# Variants of a minibinder against SarR

The target was the HTH-type transcriptional regulator SarR from Staphylococcus aureus.

Target sequence: SKINDINDLVNATFQVKKFFRDTKKKFNLNYEEIYILNHILRSESNEISSKEIAKCSEFKPYYLTKALQKLKDLKLLSKKRSLQDERTVIVYVTDTQKANIQKLISELEEYIKN

Starting binder sequence: GPMSDEEVKEFAYDFMEEAEDDPEVARLYAYDDLSDEQNKRLLRILARKLRRKLRGDEDAFRRVFKIIFDSVMPDGDFEAFYRSIQ

Predicted complex (target, then binder):
């Protein structure tokens, strides 16, 4: 879609705000959590460092950590420490978790067009 | 020598993840929103933990903690808070 004037921008902004309001109510997921789930799903690997997620998303440390904790507590992903550097957190998913993420993303996508 | 800007940033991210091991921090991270008082409580806990981890290197502490503070209280007064925890 194209945004060429203020009216386009306001309408697009309203739809984005509506999407996140509605999906927060239905799924109890926010923007950062949905971003991470989508990023994992689009990744070819089942393992991603938290540092890669930080660089791609530009989420500040507090919000990245809270989002990862929430998703881990929901069992949608797992964390482990890197064997190479014990401070580095690796986010990983099992095949079952990746299937659950795919199903959830599909449900979220139904909210894009009413 | 001192950490580069990128190393400081990476340290802040790693520290925030490690701090989750403390049950009180984990509980505070679990709230959708914190009040200003809760934000300050969280920051005081993080400051104490960070100082221990950096073994009293105040220059490193200030640089790393600034990133953490701005993440938790982006509209807050860092200098006033930093003075309050000296």
């Amino acid at each position: 879609s194209k945004i060429n004037d203020i009216n386009d921008l306001v309408n697009a902004t309203f739809q984005v705000k509506k999407f996140f309001r509605d999906t927060k109510k239905k799924f109890n997921l926010n923007y950062e959590e949905i971003y991470i789930l989508n990023h994992i799903l689009r990744s070819e690997s089942n393992e991603i460092s938290s540092k890669e997620i930080a660089k791609c998303s530009e989420f500040k440390p507090y919000y990245l950590t809270k989002a990862l904790q929430k998703l881990k507590d929901l069992k949608l992903l797992s964390k482990k420490r890197s064997l190479q550097d014990e401070r580095t957190v690796i986010v990983y998913v099992t095949d079952t978790q990746k299937a659950n993420i795919q199903k959830l993303i599909s449900e979220l996508e139904e909210y894009i067009k009413n | 020598g001192p950490m580069s800007d990128e190393e400081v940033k990476e340290f802040a991210y790693d520290f925030m993840e490690e701090a989750e091991d403390d049950p009180e921090v984990a509980r505070l991270y679990a709230y959708d929103d914190l009040s200003d008082e809760q934000n300050k409580r969280l920051l005081r806990i993080l400051a104490r933990k960070l100082r221990r981890k950096l073994r009293g290197d105040e220059d490193a502490f200030r640089r790393v903690f600034k990133i953490i503070f701005d993440s938790v209280m982006p509209d807050g007064d860092f200098e006033a808070f930093y003075r309050s925890i000296q």

Every structure and binding effect described here was computed, not measured.

## 1. D14N/E17I

In binder helix 1, Asp14 formed a salt bridge with target Lys51 and lay against Arg87. Binder Glu17 paired with target Lys79, hydrogen-bonded to Thr65 and touched Val89. D14N/E17I gave a worse predicted binder than the starting design, which remained the incumbent.

Asn14 hydrogen-bonded to target Ser50 and the Arg87 backbone, while Ile17 contacted target Thr65, Leu68, Lys79 and Val89. These neutral contacts probably did not repay the loss of charge pairing with a basic surface.

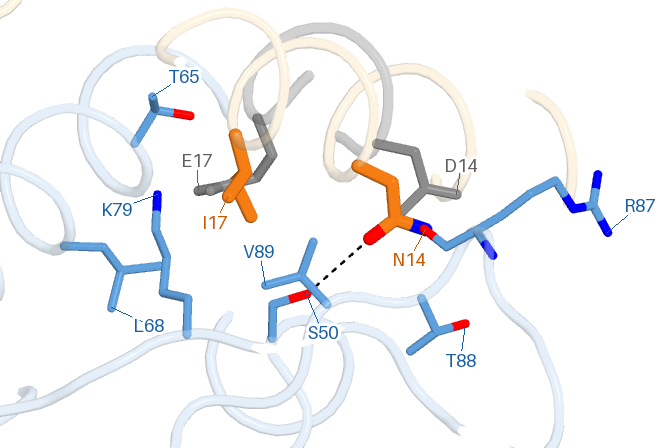
D14N/E17I, with old side chains in gray, new ones in orange and target residues, including Ser50, Thr65, Lys79 and Arg87, in blue. Dashes in these pictures mark polar contacts in a single prediction; the text counts only contacts that most of the models share.

## 2. D21T

Asp21, in binder helix 1, formed a salt bridge with target Arg81. The D21T variant was predicted to bind slightly more tightly than the incumbent and replaced it.

Thr21 made no persistent contact with the target, and binder Ser71 lost its packing against target Tyr62. The contacts did not explain the small gain.

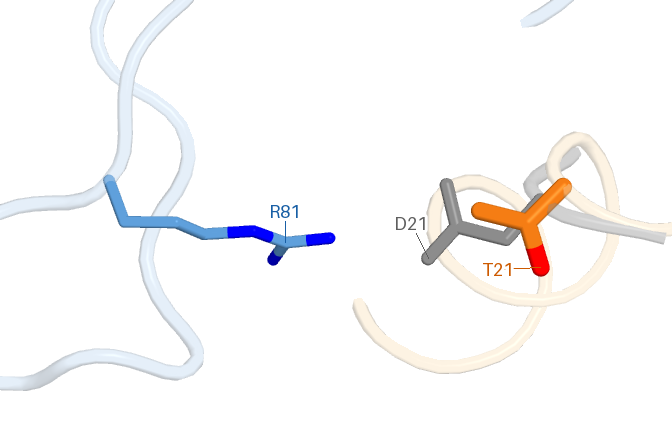
D21T, shown with target Arg81.

## 3. S71L

Ser71, in binder helix 4, hydrogen-bonded to the backbone of target Tyr62. The S71L mutant was expected to bind far less avidly than the incumbent and was dropped.

It could not be placed reliably on the target. Leucine lacks a hydroxyl and is much larger than serine, so it plausibly both removed the hydrogen bond and crowded the target backbone.

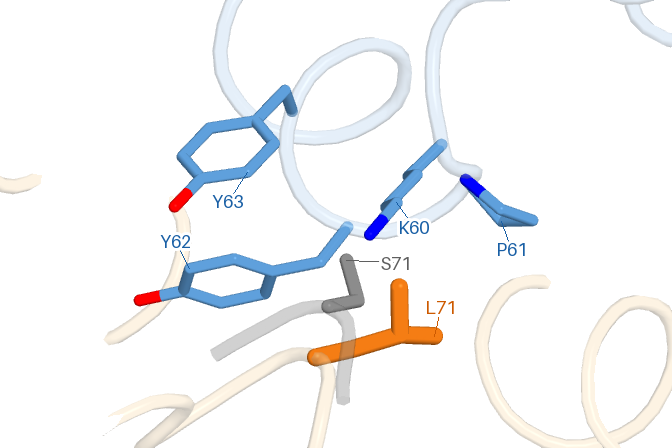
S71L, shown with target Lys60, Pro61, Tyr62 and Tyr63.

## 4. D32W/V72L

Asp32, in a binder loop, paired with target Lys24, and Val72, in binder helix 4, rested against target Tyr62. The binder with D32W/V72L was a far weaker predicted hit than the incumbent and was set aside.

No dependable binding geometry emerged. A lost salt bridge, the bulk of tryptophan or crowding by the longer leucine could each have been responsible.

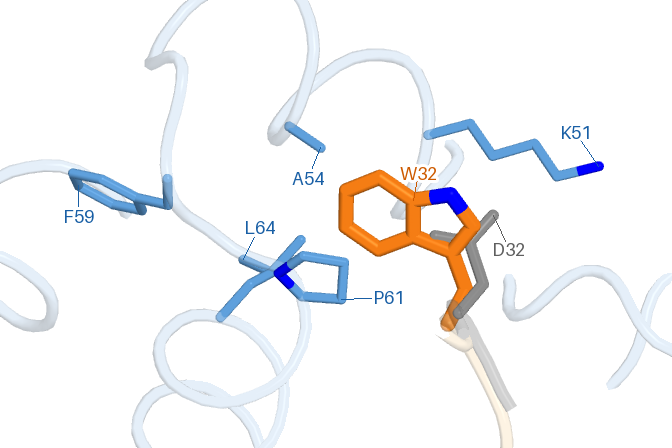
D32W, with the old binder overlaid on the new pose, near target Lys51, Phe59, Pro61 and Leu64.

## 5. F11Q/S71V

Phe11, in binder helix 1, only grazed target Arg87, while binder Ser71 bonded to the target Tyr62 backbone. Carrying F11Q/S71V, the modelled complex appeared far less stable, and the incumbent stood.

The pose was too uncertain to assign contacts. Valine, like leucine, removed the serine hydroxyl, suggesting a shared cause with S71L, although losing the phenylalanine might also have disturbed the binder's fold.

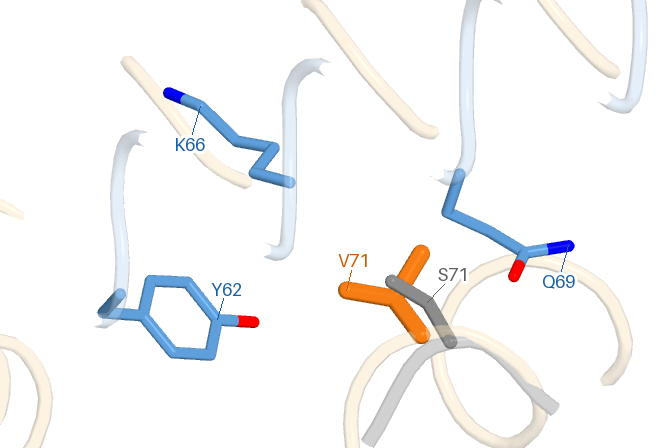
S71V, with the old binder overlaid on the new pose, near target Tyr62, Lys66 and Gln69.

## 6. E17N/Y29W

Binder Glu17 engaged target Thr65, Lys79 and Val89. Tyr29, in binder helix 2, lay against target Tyr62, Thr65 and Lys66, with its backbone hydrogen-bonded to that lysine. E17N/Y29W gave a far worse predicted binder and was not kept.

The variant had no trustworthy placement. The short, neutral asparagine could not preserve the salt bridge, and tryptophan may have been too large, but the two effects were not separated.

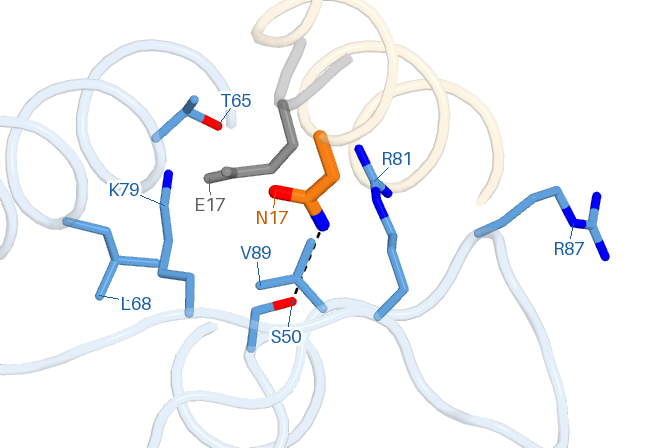
E17N, shown with target Thr65, Lys79, Arg81 and Val89.

## 7. D14N/E17I

This pair was repeated on the binder carrying Thr21, where Asp14 paired with target Lys51 and Arg87, and Glu17 with target Lys79. The variant was again predicted to bind less tightly than the incumbent, which was retained.

Asn14 bonded to the target Arg87 backbone, and Ile17 made the same contacts as in variant 1. Binder Glu6 and Glu10 gained salt bridges to target lysines, while binder Tyr29 lost its backbone hydrogen bond. Charge pairs elsewhere apparently did not compensate for those removed.

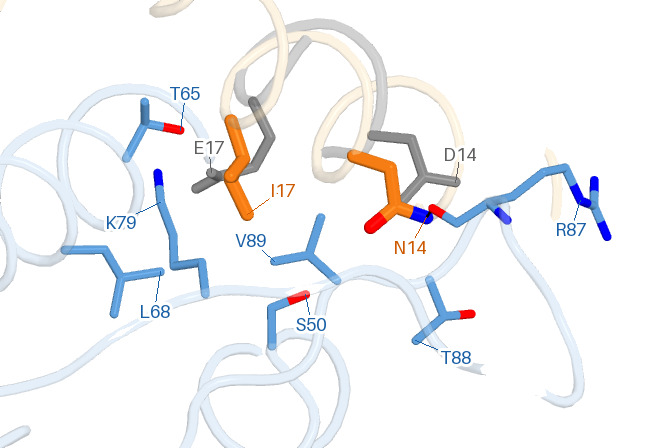
D14N/E17I, shown with target Thr65, Leu68, Lys79, Arg87 and Val89.

## 8. E17L/Y29L

Leucine replaced both binder Glu17, the partner of target Thr65 and Lys79, and binder Tyr29, which touched target Tyr62, Thr65 and Lys66. The E17L/Y29L mutant was expected to bind much as the incumbent did and was not adopted.

Leu17 contacted target Thr65 and Val89 without the glutamate's polar bonds. Leu29 kept contact with target Tyr62 and Lys66, including the backbone hydrogen bond. Either both edits were tolerated, or a gain at one masked a loss at the other.

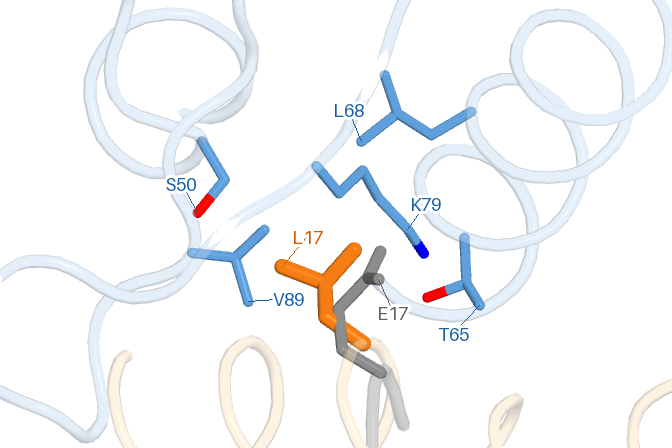
E17L, shown with target Thr65, Leu68, Lys79 and Val89.

## 9. E10Y/S35T

Glu10, in binder helix 1, brushed target Lys51, and Ser35, in a binder loop, had no lasting target contact. The binder with E10Y/S35T was a comparable predicted hit, leaving the incumbent in place.

Tyr10 leaned on target Lys51, which lost its salt bridge to binder Asp14, and Thr35 remained unengaged. The new packing and the lost pair may have cancelled out.

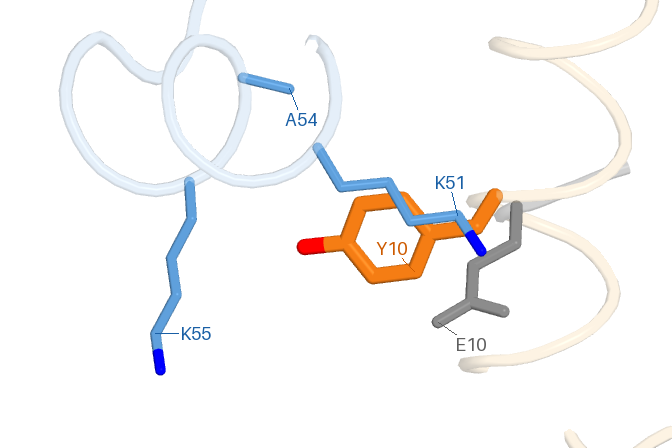
E10Y, shown with target Lys51, Ala54 and Lys55.

## 10. F11Y/Y29L

Binder Phe11 made marginal contact with target Arg87, and binder Tyr29 spanned target Tyr62, Thr65 and Lys66. Carrying F11Y/Y29L, the modelled complex appeared more stable, and this variant became the incumbent.

Tyr11 still scarcely reached the target. Leu29 retained the packing against target Tyr62 and the backbone bond to Lys66, and binder Glu20 gained contact with target Thr65. The smaller leucine may have fitted this target helix better, which would also allow it to have offset E17L in variant 8, but neither edit was tested alone.

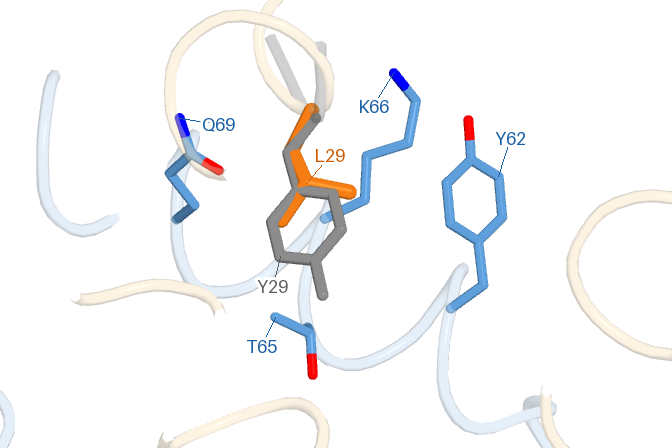
Y29L, shown with target Tyr62, Thr65, Lys66 and Gln69.

## 11. Y13L/Y31E

Tyr13, in binder helix 1, nestled among target Ala54, Lys60, Pro61 and Leu64 and hydrogen-bonded to the Phe59 backbone. Binder loop residue Tyr31 bonded through its own backbone to target Lys66. The Y13L/Y31E variant was predicted to bind about as tightly as the incumbent and was not carried forward.

Leu13 contacted target Ser50, Lys51, Pro61 and Leu64, and Glu31 preserved the backbone bond. Hydrophobic packing seemed sufficient at position 13, while the bond at position 31 did not require tyrosine.

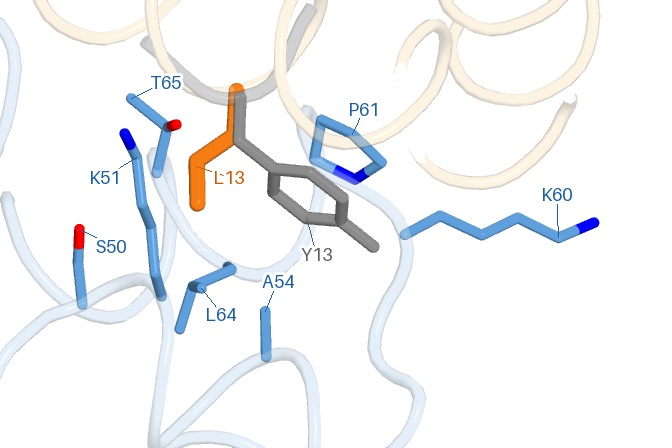
Y13L, shown with target Ser50, Lys51, Pro61 and Leu64.

## 12. A30N

Ala30, in binder helix 2, lightly touched target Gln69. The A30N mutant was expected to bind less avidly than the incumbent and was discarded.

Asn30 gained a hydrogen bond to Gln69, but the salt bridge between binder Asp32 and target Lys24 disappeared. Asparagine favors helices less than alanine does and may have shifted the adjoining loop.

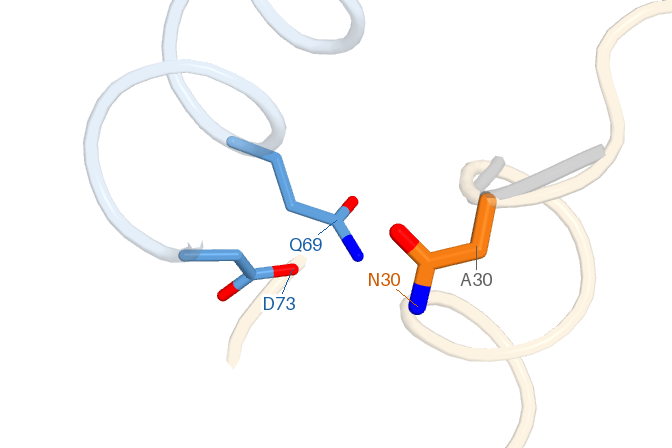
A30N, shown with target Gln69 and Asp73.

## 13. M16Y/V72L

Met16, in binder helix 1, sat against target Pro61, and binder Val72 against target Tyr62. The binder with M16Y/V72L was a far weaker predicted hit, so the incumbent stayed.

Its position on the target was unresolved. Both edits added bulk and may have overfilled a snug site. V72L also appeared in variant 4, which made it suspect without isolating its effect.

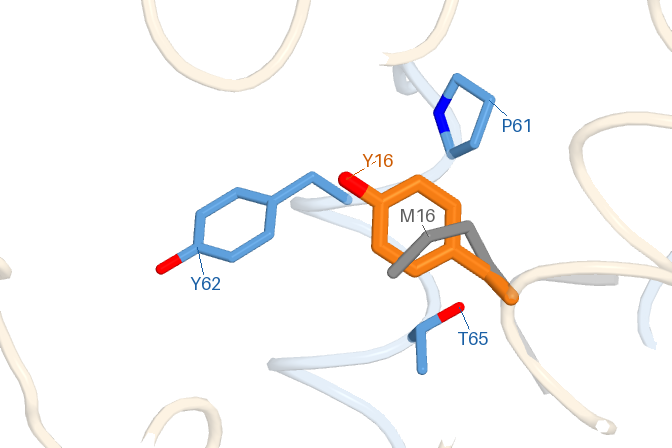
M16Y, shown with target Pro61, Tyr62 and Thr65.

## 14. D14N/E20A

In the incumbent's helix 1, Asp14 touched and formed a salt bridge with target Arg87, while Glu20 lay against target Thr65 and Gln69. Carrying D14N/E20A, the modelled complex appeared more stable, and both edits were kept.

Asn14 still rested on Arg87, Ala20 hardly reached the target, and binder Met16 gained contact with target Thr65. However, binder Ala26 lost its backbone bond to target Gln69, and binder Glu10 approached the like-charged target Asp85, so the contacts did not readily explain the gain. The result suggested that E17I, more than D14N, had burdened variants 1 and 7, although the backgrounds differed.

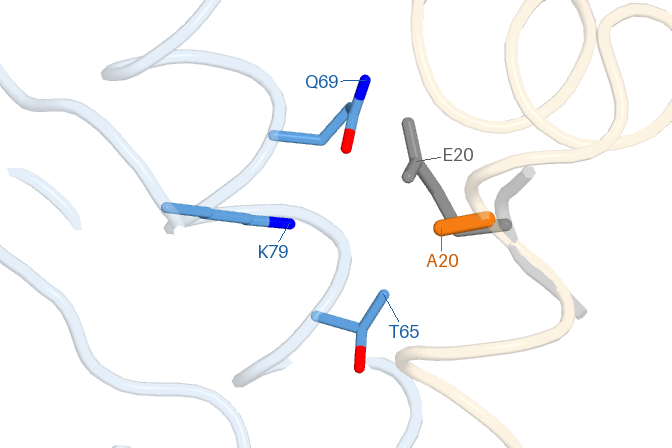
E20A, shown with target Thr65, Gln69 and Lys79.

## The final design and what SarR favors

The best design was variant 14, which carried F11Y/D14N/E20A/D21T/Y29L and was predicted to bind far better than the starting design, with a confidently modelled interface.

Final binder sequence: GPMSDEEVKEYAYNFMEEAATDPEVARLLAYDDLSDEQNKRLLRILARKLRRKLRGDEDAFRRVFKIIFDSVMPDGDFEAFYRSIQ

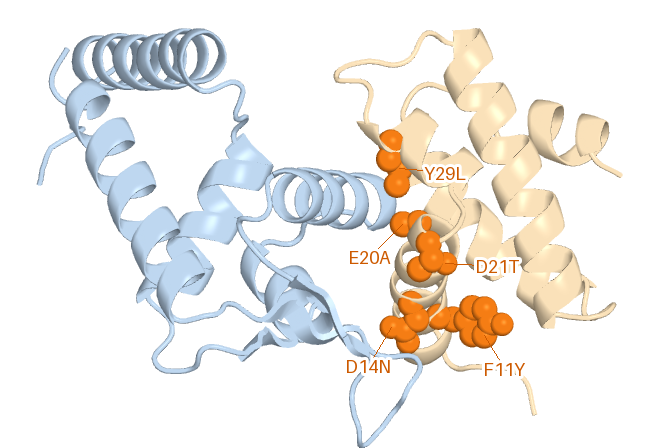
The final complex, with the target in pale blue, the binder in pale orange and side chains that differ from the start as orange spheres.

The predictions favored a close hydrophobic fit around target Pro61 and Tyr62, supplied by binder Tyr13, Met16, Leu29, Leu42, Ile67 and Val72, together with a small hydrogen-bonding serine at position 71. Leucine was tolerated at position 13. Around this core, they favored keeping binder Glu17 against target Thr65 and Lys79, binder Asp32 against target Lys24, and the backbone bonds from positions 29 and 31 to target Lys66. Not every acid was needed, since the best design had small neutral residues at positions 14, 20 and 21.

The predictions disfavored a larger, nonpolar side chain at position 71 and asparagine at position 30. On the weaker evidence of paired edits, they also argued against enlarging the starting residues at positions 16, 29, 32 and 72, and against isoleucine or asparagine at position 17.